Engineer: Which surface does this 63-residue minibinder cover on its target, a DNA-binding domain-containing protein from Lactobacillus delbrueckii?

Target: MRVISELSGSLNNPYGRQQTTHHQQIDHVTDTLRFLGIASEKGYDDIMKIIRLMVDKDMSFDQIDLEESFGISSREKKVIYQRIRRTLHIGIVNLATMCIDYPDNEMLLDYANNLFEYQNIHVEMQHQNDKELERGQISLQHFLTASFRKATGSSGTATMSSGKELSACSTIG

Starting binder: MSREELERELERLRGRADMFMFLMEQEEREGQARYDDFYDYLARQLEGVEERMEEVRRRLREQ

Structure prediction before any mutation:
Amino acid sequence: MRVISELSGSLNNPYGRQQTTHHQQIDHVTDTLRFLGIASEKGYDDIMKIIRLMVDKDMSFDQIDLEESFGISSREKKVIYQRIRRTLHIGIVNLATMCIDYPDNEMLLDYANNLFEYQNIHVEMQHQNDKELERGQISLQHFLTASFRKATGSSGTATMSSGKELSACSTIG
Amino acid sequence: MSREELERELERLRGRADMFMFLMEQEEREGQARYDDFYDYLARQLEGVEERMEEVRRRLREQ
């Protein structure tokens, strides 16, 4: 017997667009970082600070001036971004390993496609099978934007024009 | 293996353990009534991580 099934959050996305609160958005990003196995990494706090800023300001990542917002120099910003990239690289490695071990899991594929762009996960999977190949790449802007969109419950509706392979439940505007 | 290397390894193992536990919780919430090979995979991975964490902790105590 499920004790707290109401909190599962498995509601259909067609209704739930734009209903996510700030607390739910922060929690959802935390869950994403746990999913990637990076909740204990040093860049975790950096990511969460940026996400909280995006949520508080209701702004996308590309609209934020981190130097001004955090009162830091350009060099300090570069250090933060590098720490985040190292942290995310651990995440993409963890995800790629699971995708190799369990290639048909829909949840893993969904995370791979949304958070890292699948081609980068695929490149990292190839690297794990042959260490002489290049590693998968990390885009901070893509990751932070995708994590925020996933946390708000935004469907991939705006991206359906590229093939219509995604389900039709996203027709509600 | 240096103390710094062991501590770094322990941190990575903690994150991986948390990942597997989180994923197992998600599987229980969505399909606890269904047998699931993915859940068994996660459980095996968690056991392996926990064993390695114990070994790393033992080595750190020997410092």

Analyst: Its first helix lies across the target's nonpolar Phe35 and Met98, reaching Arg34 and the Ser40 loop. Its second helix meets target Asp101 and Tyr102. All structures and outcomes here are computed, not measured.

Engineer: Give me a call on binder glutamate 11 to arginine: keep, cut, or indifferent?

Analyst: Keep; predicted binding improves. Glutamate makes a backbone hydrogen bond with target Ser40, whereas arginine rests against target Lys42. That packing may outweigh the closeness of two positive charges. This becomes the reference, the best design so far, on which the next round builds.

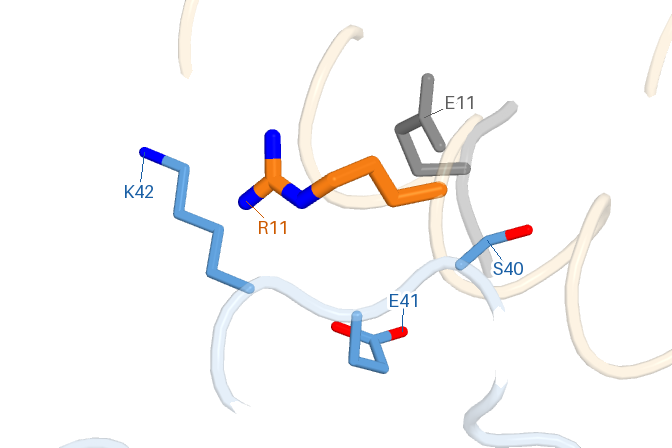
Glutamate 11 to arginine, with the old side chain gray, the new one orange, and target Ser40, Glu41 and Lys42 blue. The close-ups each come from a single predicted structure, whose polar contacts are dashed; the discussion ignores those that don't recur across predictions.

Engineer: Where does aspartate 37 to glutamate stand against the reference?

Analyst: Level with it, as modelled. Either acid on the second helix only grazes target Tyr102, so extra length seems to add little. A salt bridge appears between binder Glu25 and target Arg34, but the reference stays.

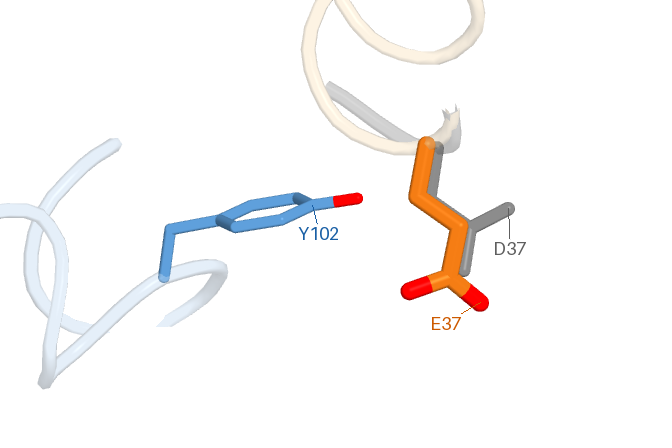
Aspartate 37 to glutamate, beside target Tyr102.

Engineer: Up, down, or flat: how does arginine 16 to alanine affect binding?

Analyst: Flat, by prediction. Arginine brushes target Gly37 and Asn94, and alanine only Gly37, while binder Phe20 and Tyr41 gain packing against target Met98. The long side chain appears to contribute little, though the reference retains it.

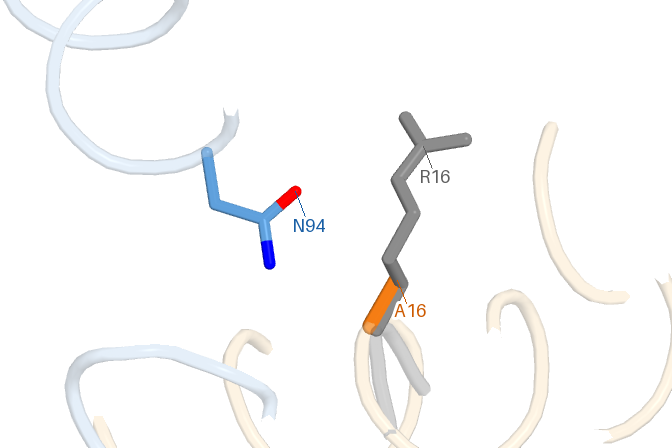
Arginine 16 to alanine, near target Asn94.

Engineer: If we introduce arginine 11 to phenylalanine, leucine 23 to asparagine, phenylalanine 38 to glutamine and tyrosine 41 to asparagine, should we expect improvement?

Analyst: No, expect a large decline, with no reliable placement of the binder. In the reference, Leu23 covers target Phe35, Met98 and Met107, while Phe38 and Tyr41 lean on target Tyr102. Smaller polar replacements probably sacrifice that packing, but no single edit can be blamed.

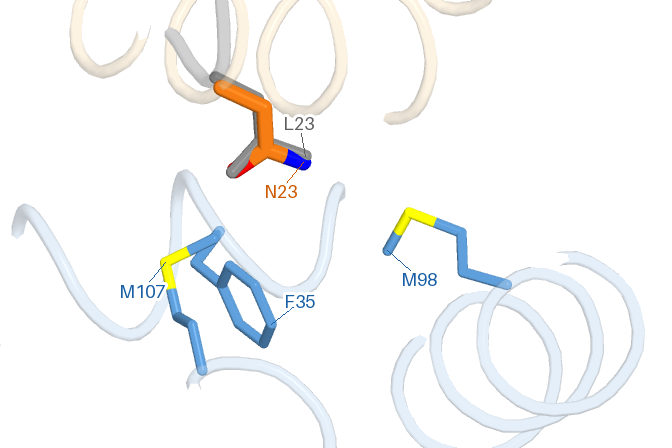
Leucine 23 to asparagine, overlaid on the earlier pose, with target Phe35, Met98 and Met107.

Engineer: Do arginine 11 to glutamate, glycine 15 to serine, arginine 16 to glutamine and phenylalanine 38 to serine together strengthen or weaken binding?

Analyst: They are predicted to weaken it greatly, and the new contacts are uncertain. This round reverses the earlier gain and removes an aromatic ring from beside target Tyr102; either could contribute.

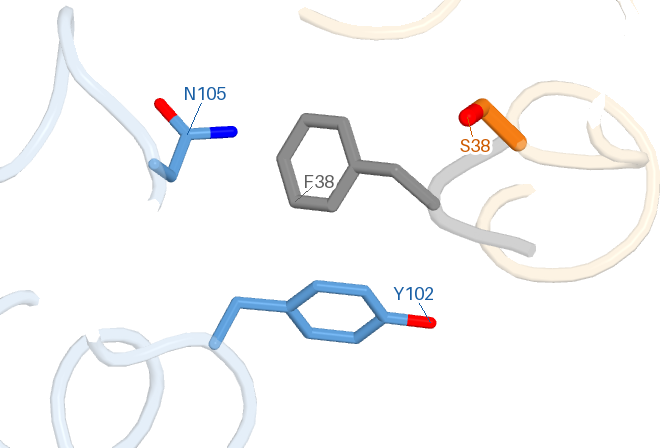
Phenylalanine 38 to serine, overlaid on the earlier pose, with target Tyr102 and Asn105.

Engineer: Keep, cut, or indifferent on glycine 15 to serine alone?

Analyst: Indifferent; computed binding is flat. Glycine skims target Gly37 and Ser40. Serine fits against target Gly37 and Ile38 and hydrogen-bonds to the Ser40 backbone, but binder Leu23 loses target Met107. These changes may cancel, and glycine stays.

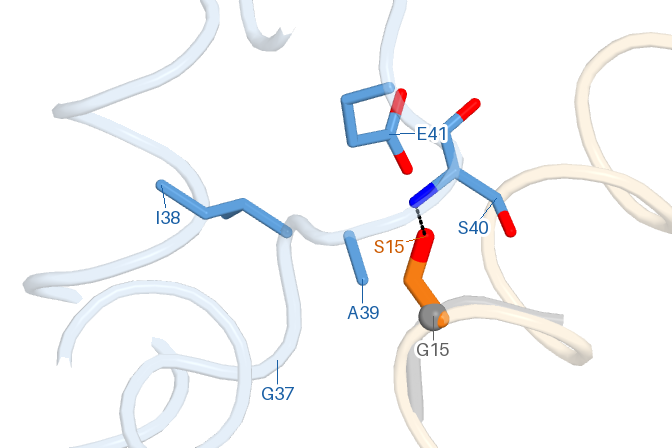
Glycine 15 to serine, with target Gly37 through Glu41.

Engineer: Where does a variant with glycine 15 to alanine, phenylalanine 22 to tyrosine, glutamine 26 to alanine and glutamate 30 to arginine stand?

Analyst: Far behind the reference in predicted binding. Position 15 still skims the loop, either ring at 22 lies against target Asp31, Arg34 and Phe35, and positions 26 and 30 make no lasting contact before or after. The contacts don't explain this loss.

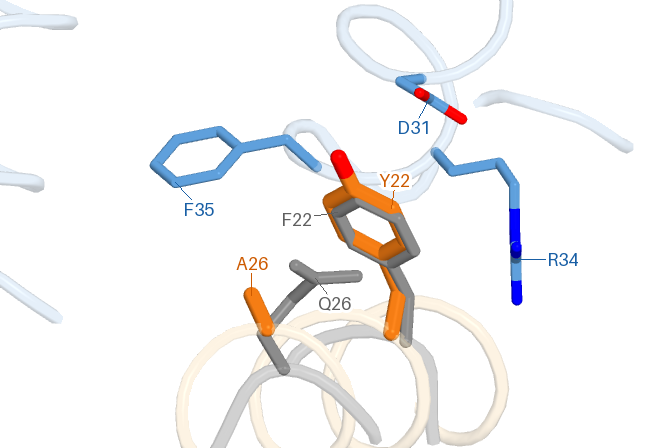
Phenylalanine 22 to tyrosine and glutamine 26 to alanine, with target Asp31, Arg34 and Phe35.

Engineer: Up, down, or flat for aspartate 18 to tyrosine, methionine 19 to serine, leucine 23 to tyrosine and tyrosine 41 to methionine?

Analyst: Sharply down in the prediction, with no trustworthy bound arrangement. In the reference, Asp18 forms a salt bridge with target Arg34, Met19 nestles among target Phe35, Gly37, Asn94 and Met98, and Tyr41 hydrogen-bonds to target Asp101. The replacements plausibly disrupt several of these interactions at once.

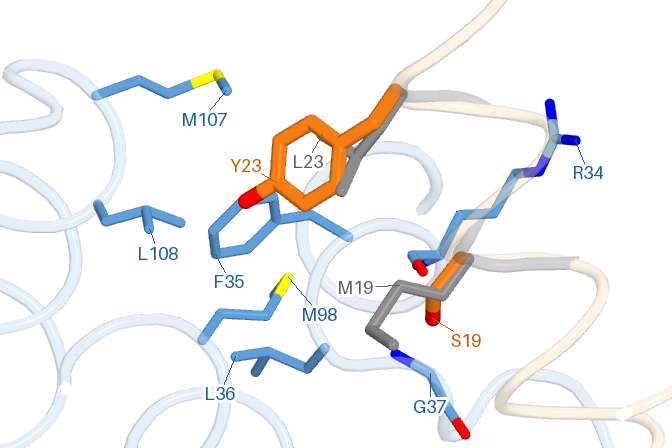
Leucine 23 to tyrosine and methionine 19 to serine, overlaid on the earlier pose, with target residues including Phe35, Met98 and Met107.

Engineer: Should we expect arginine 14 to isoleucine to improve the binder?

Analyst: Yes, improvement is expected. Arginine hardly reaches target Ser40, whereas isoleucine packs against it, and binder Arg11 and Gly15 gain backbone hydrogen bonds to that serine. The compact nonpolar side chain may help seat the helix against the loop. Ile14 joins Arg11 in the reference.

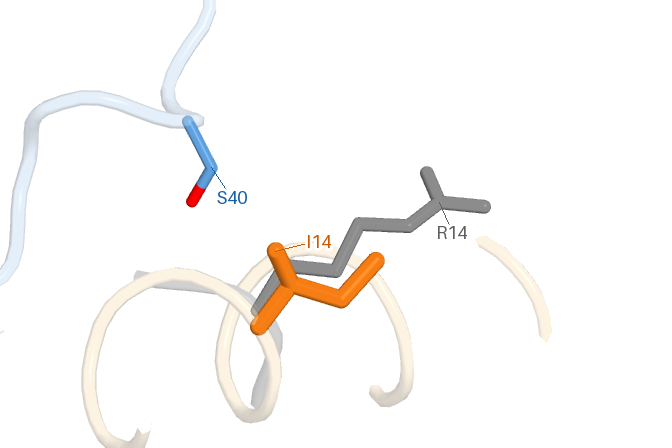
Arginine 14 to isoleucine, beside target Ser40.

Engineer: Is binding stronger or weaker with arginine 11 to lysine, arginine 16 to methionine, leucine 23 to tyrosine and phenylalanine 38 to arginine?

Analyst: It is predicted to be much weaker, and the binder's position is unresolved. The reference's Arg11 now forms a salt bridge with target Glu41, and its Phe38 contacts target Tyr102, Asn105, Met107 and Leu108. A charge at 38 may suit those largely nonpolar neighbours poorly, though this round doesn't isolate it.

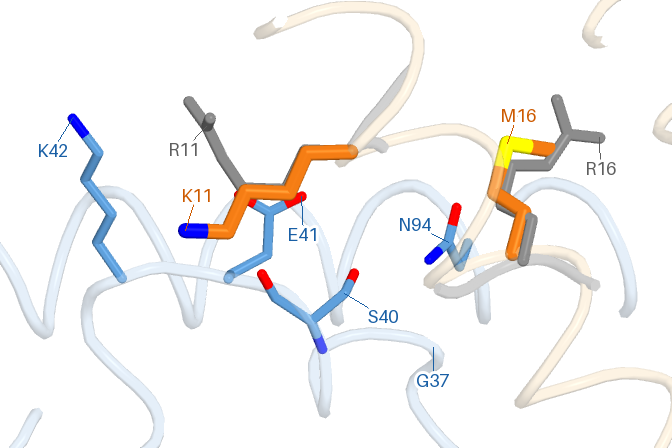
Arginine 11 to lysine and arginine 16 to methionine, overlaid on the earlier pose, with target Gly37, Ser40, Glu41, Lys42 and Asn94.

Engineer: What is your call on arginine 11 to aspartate, arginine 12 to histidine, glycine 15 to lysine and glutamate 25 to tryptophan?

Analyst: Cut; modelled binding worsens greatly, and no dependable pose emerges. Aspartate could repel target Glu41, and lysine could crowd the loop where glycine bonds to target Ser40, but both are inferences from the old contacts.

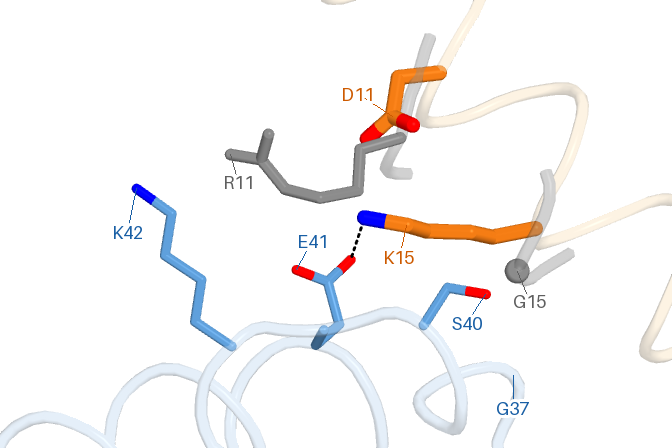
Arginine 11 to aspartate and glycine 15 to lysine, with target Gly37, Ser40, Glu41 and Lys42.

Engineer: Where do arginine 12 to histidine, leucine 23 to isoleucine, glutamate 30 to glutamine and glutamate 47 to alanine leave us?

Analyst: Ahead of the reference, by prediction. Arg12 only brushes target Glu41 and Ile90; histidine hydrogen-bonds to the former and packs against the latter. Isoleucine keeps leucine's contacts with target Phe35 and Met98 but loses Met107. Positions 30 and 47 have no stable target partner either way. Histidine offers a plausible explanation, but the credit belongs to the group, and all four carry forward.

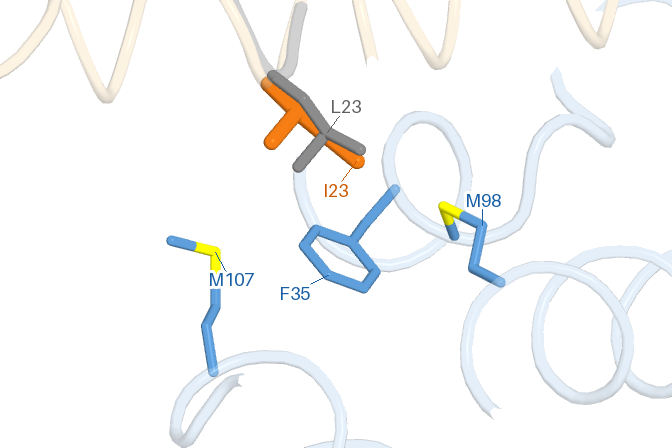
Leucine 23 to isoleucine, with target Phe35, Met98 and Met107.

Engineer: Up, down, or flat for isoleucine 23 to lysine?

Analyst: Down, as computed. Lysine still meets target Phe35 but gives up Met98, and binder Phe38 loses target Asn105. This greasy patch probably prefers a nonpolar side chain to a charged one, so isoleucine stays.

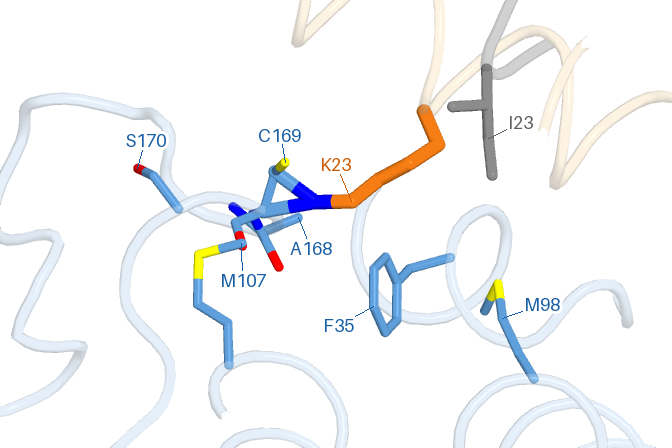
Isoleucine 23 to lysine, with target residues including Phe35, Met98 and Met107.

Engineer: If we introduce glutamate 27 to leucine, should the binder improve?

Analyst: No, expect no meaningful change. Both side chains only graze target Met107, apparently too lightly for a nonpolar replacement to pay off. Glutamate remains.

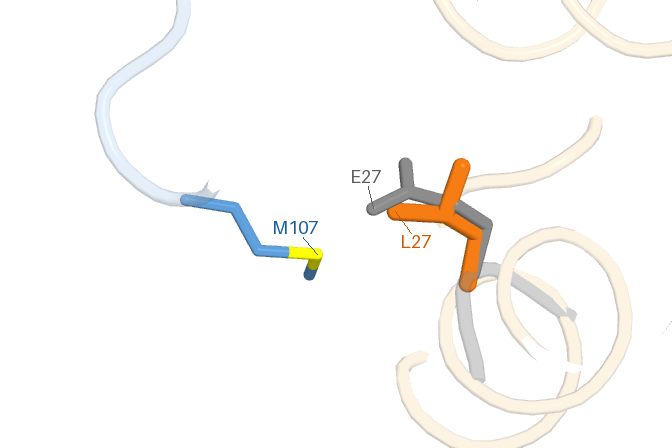
Glutamate 27 to leucine, near target Met107.

Engineer: Do methionine 19 to tyrosine, phenylalanine 20 to leucine, phenylalanine 22 to leucine and isoleucine 23 to aspartate strengthen or weaken binding?

Analyst: They are predicted to weaken it severely, leaving the binder without a convincing fit. The original four together cover target Phe35 and Met98. Reshaping that face while adding a charge likely spoils the match, though each edit's share is unknown.

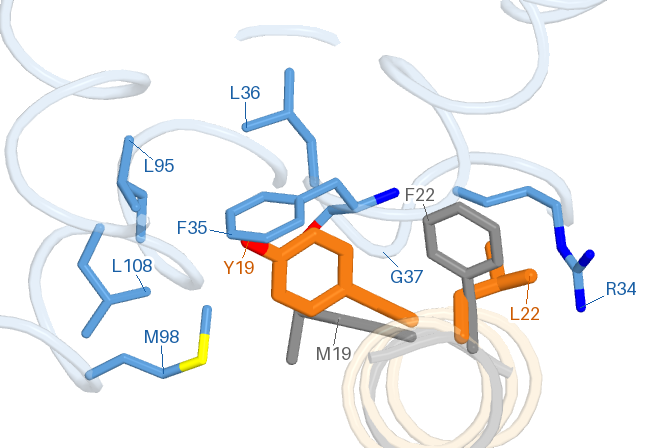
Methionine 19 to tyrosine and phenylalanine 22 to leucine, overlaid on the earlier pose, with target residues including Arg34, Phe35 and Met98.

Engineer: Keep, cut, or indifferent on arginine 52 to glutamine?

Analyst: Indifferent; predicted binding is flat. Neither residue at this second-helix position holds a contact with the target, which probably explains it. The reference is unchanged.

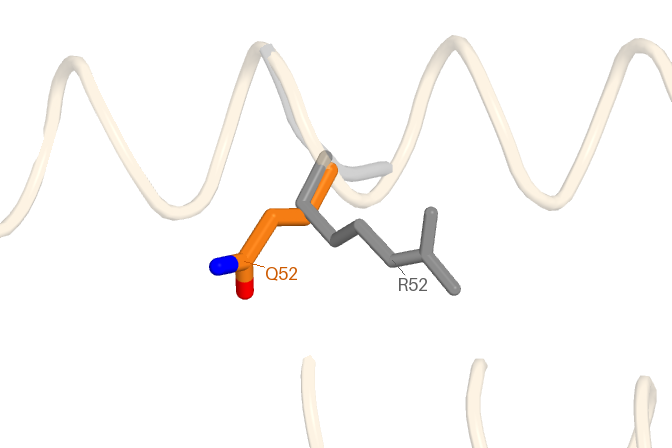
Arginine 52 to glutamine, with no target residue near enough to draw.

Engineer: Which design is best overall?

Analyst: The one carrying Arg11, His12, Ile14, Ile23, Gln30 and Ala47. It is predicted to bind far better than the start, with a confidently modelled interface.

Final binder: MSREELERELRHLIGRADMFMFIMEQEERQGQARYDDFYDYLARQLAGVEERMEEVRRRLREQ

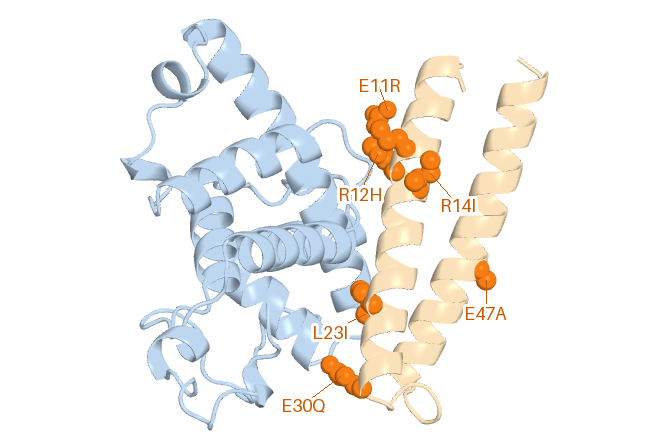
The final complex, with the target pale blue, the binder pale orange, and side chains that differ from the start as orange spheres.

Engineer: What does this target want from a binder?

Analyst: The predictions favor a nonpolar face over target Phe35 and Met98, supplied by binder Met19, Phe20, Phe22 and leucine or isoleucine at 23. Around it, the best design keeps acidic Asp18 opposite target Arg34, and aromatic Phe38 and Tyr41 against target Tyr102, with Tyr41 also bonding to target Asp101. Apart from 23, these positions change only in groups, so their individual needs are less certain.

At the target's Ser40 loop, single edits favor arginine at binder position 11 and isoleucine at 14, while glycine or serine fits at 15. Histidine at 12 bonds to target Glu41, though its benefit is not isolated. The predictions disfavor lysine at 23 and combinations that swap the central nonpolar or aromatic residues for polar or charged ones. They show no clear gain from the single edits at 16, 27, 37 and 52.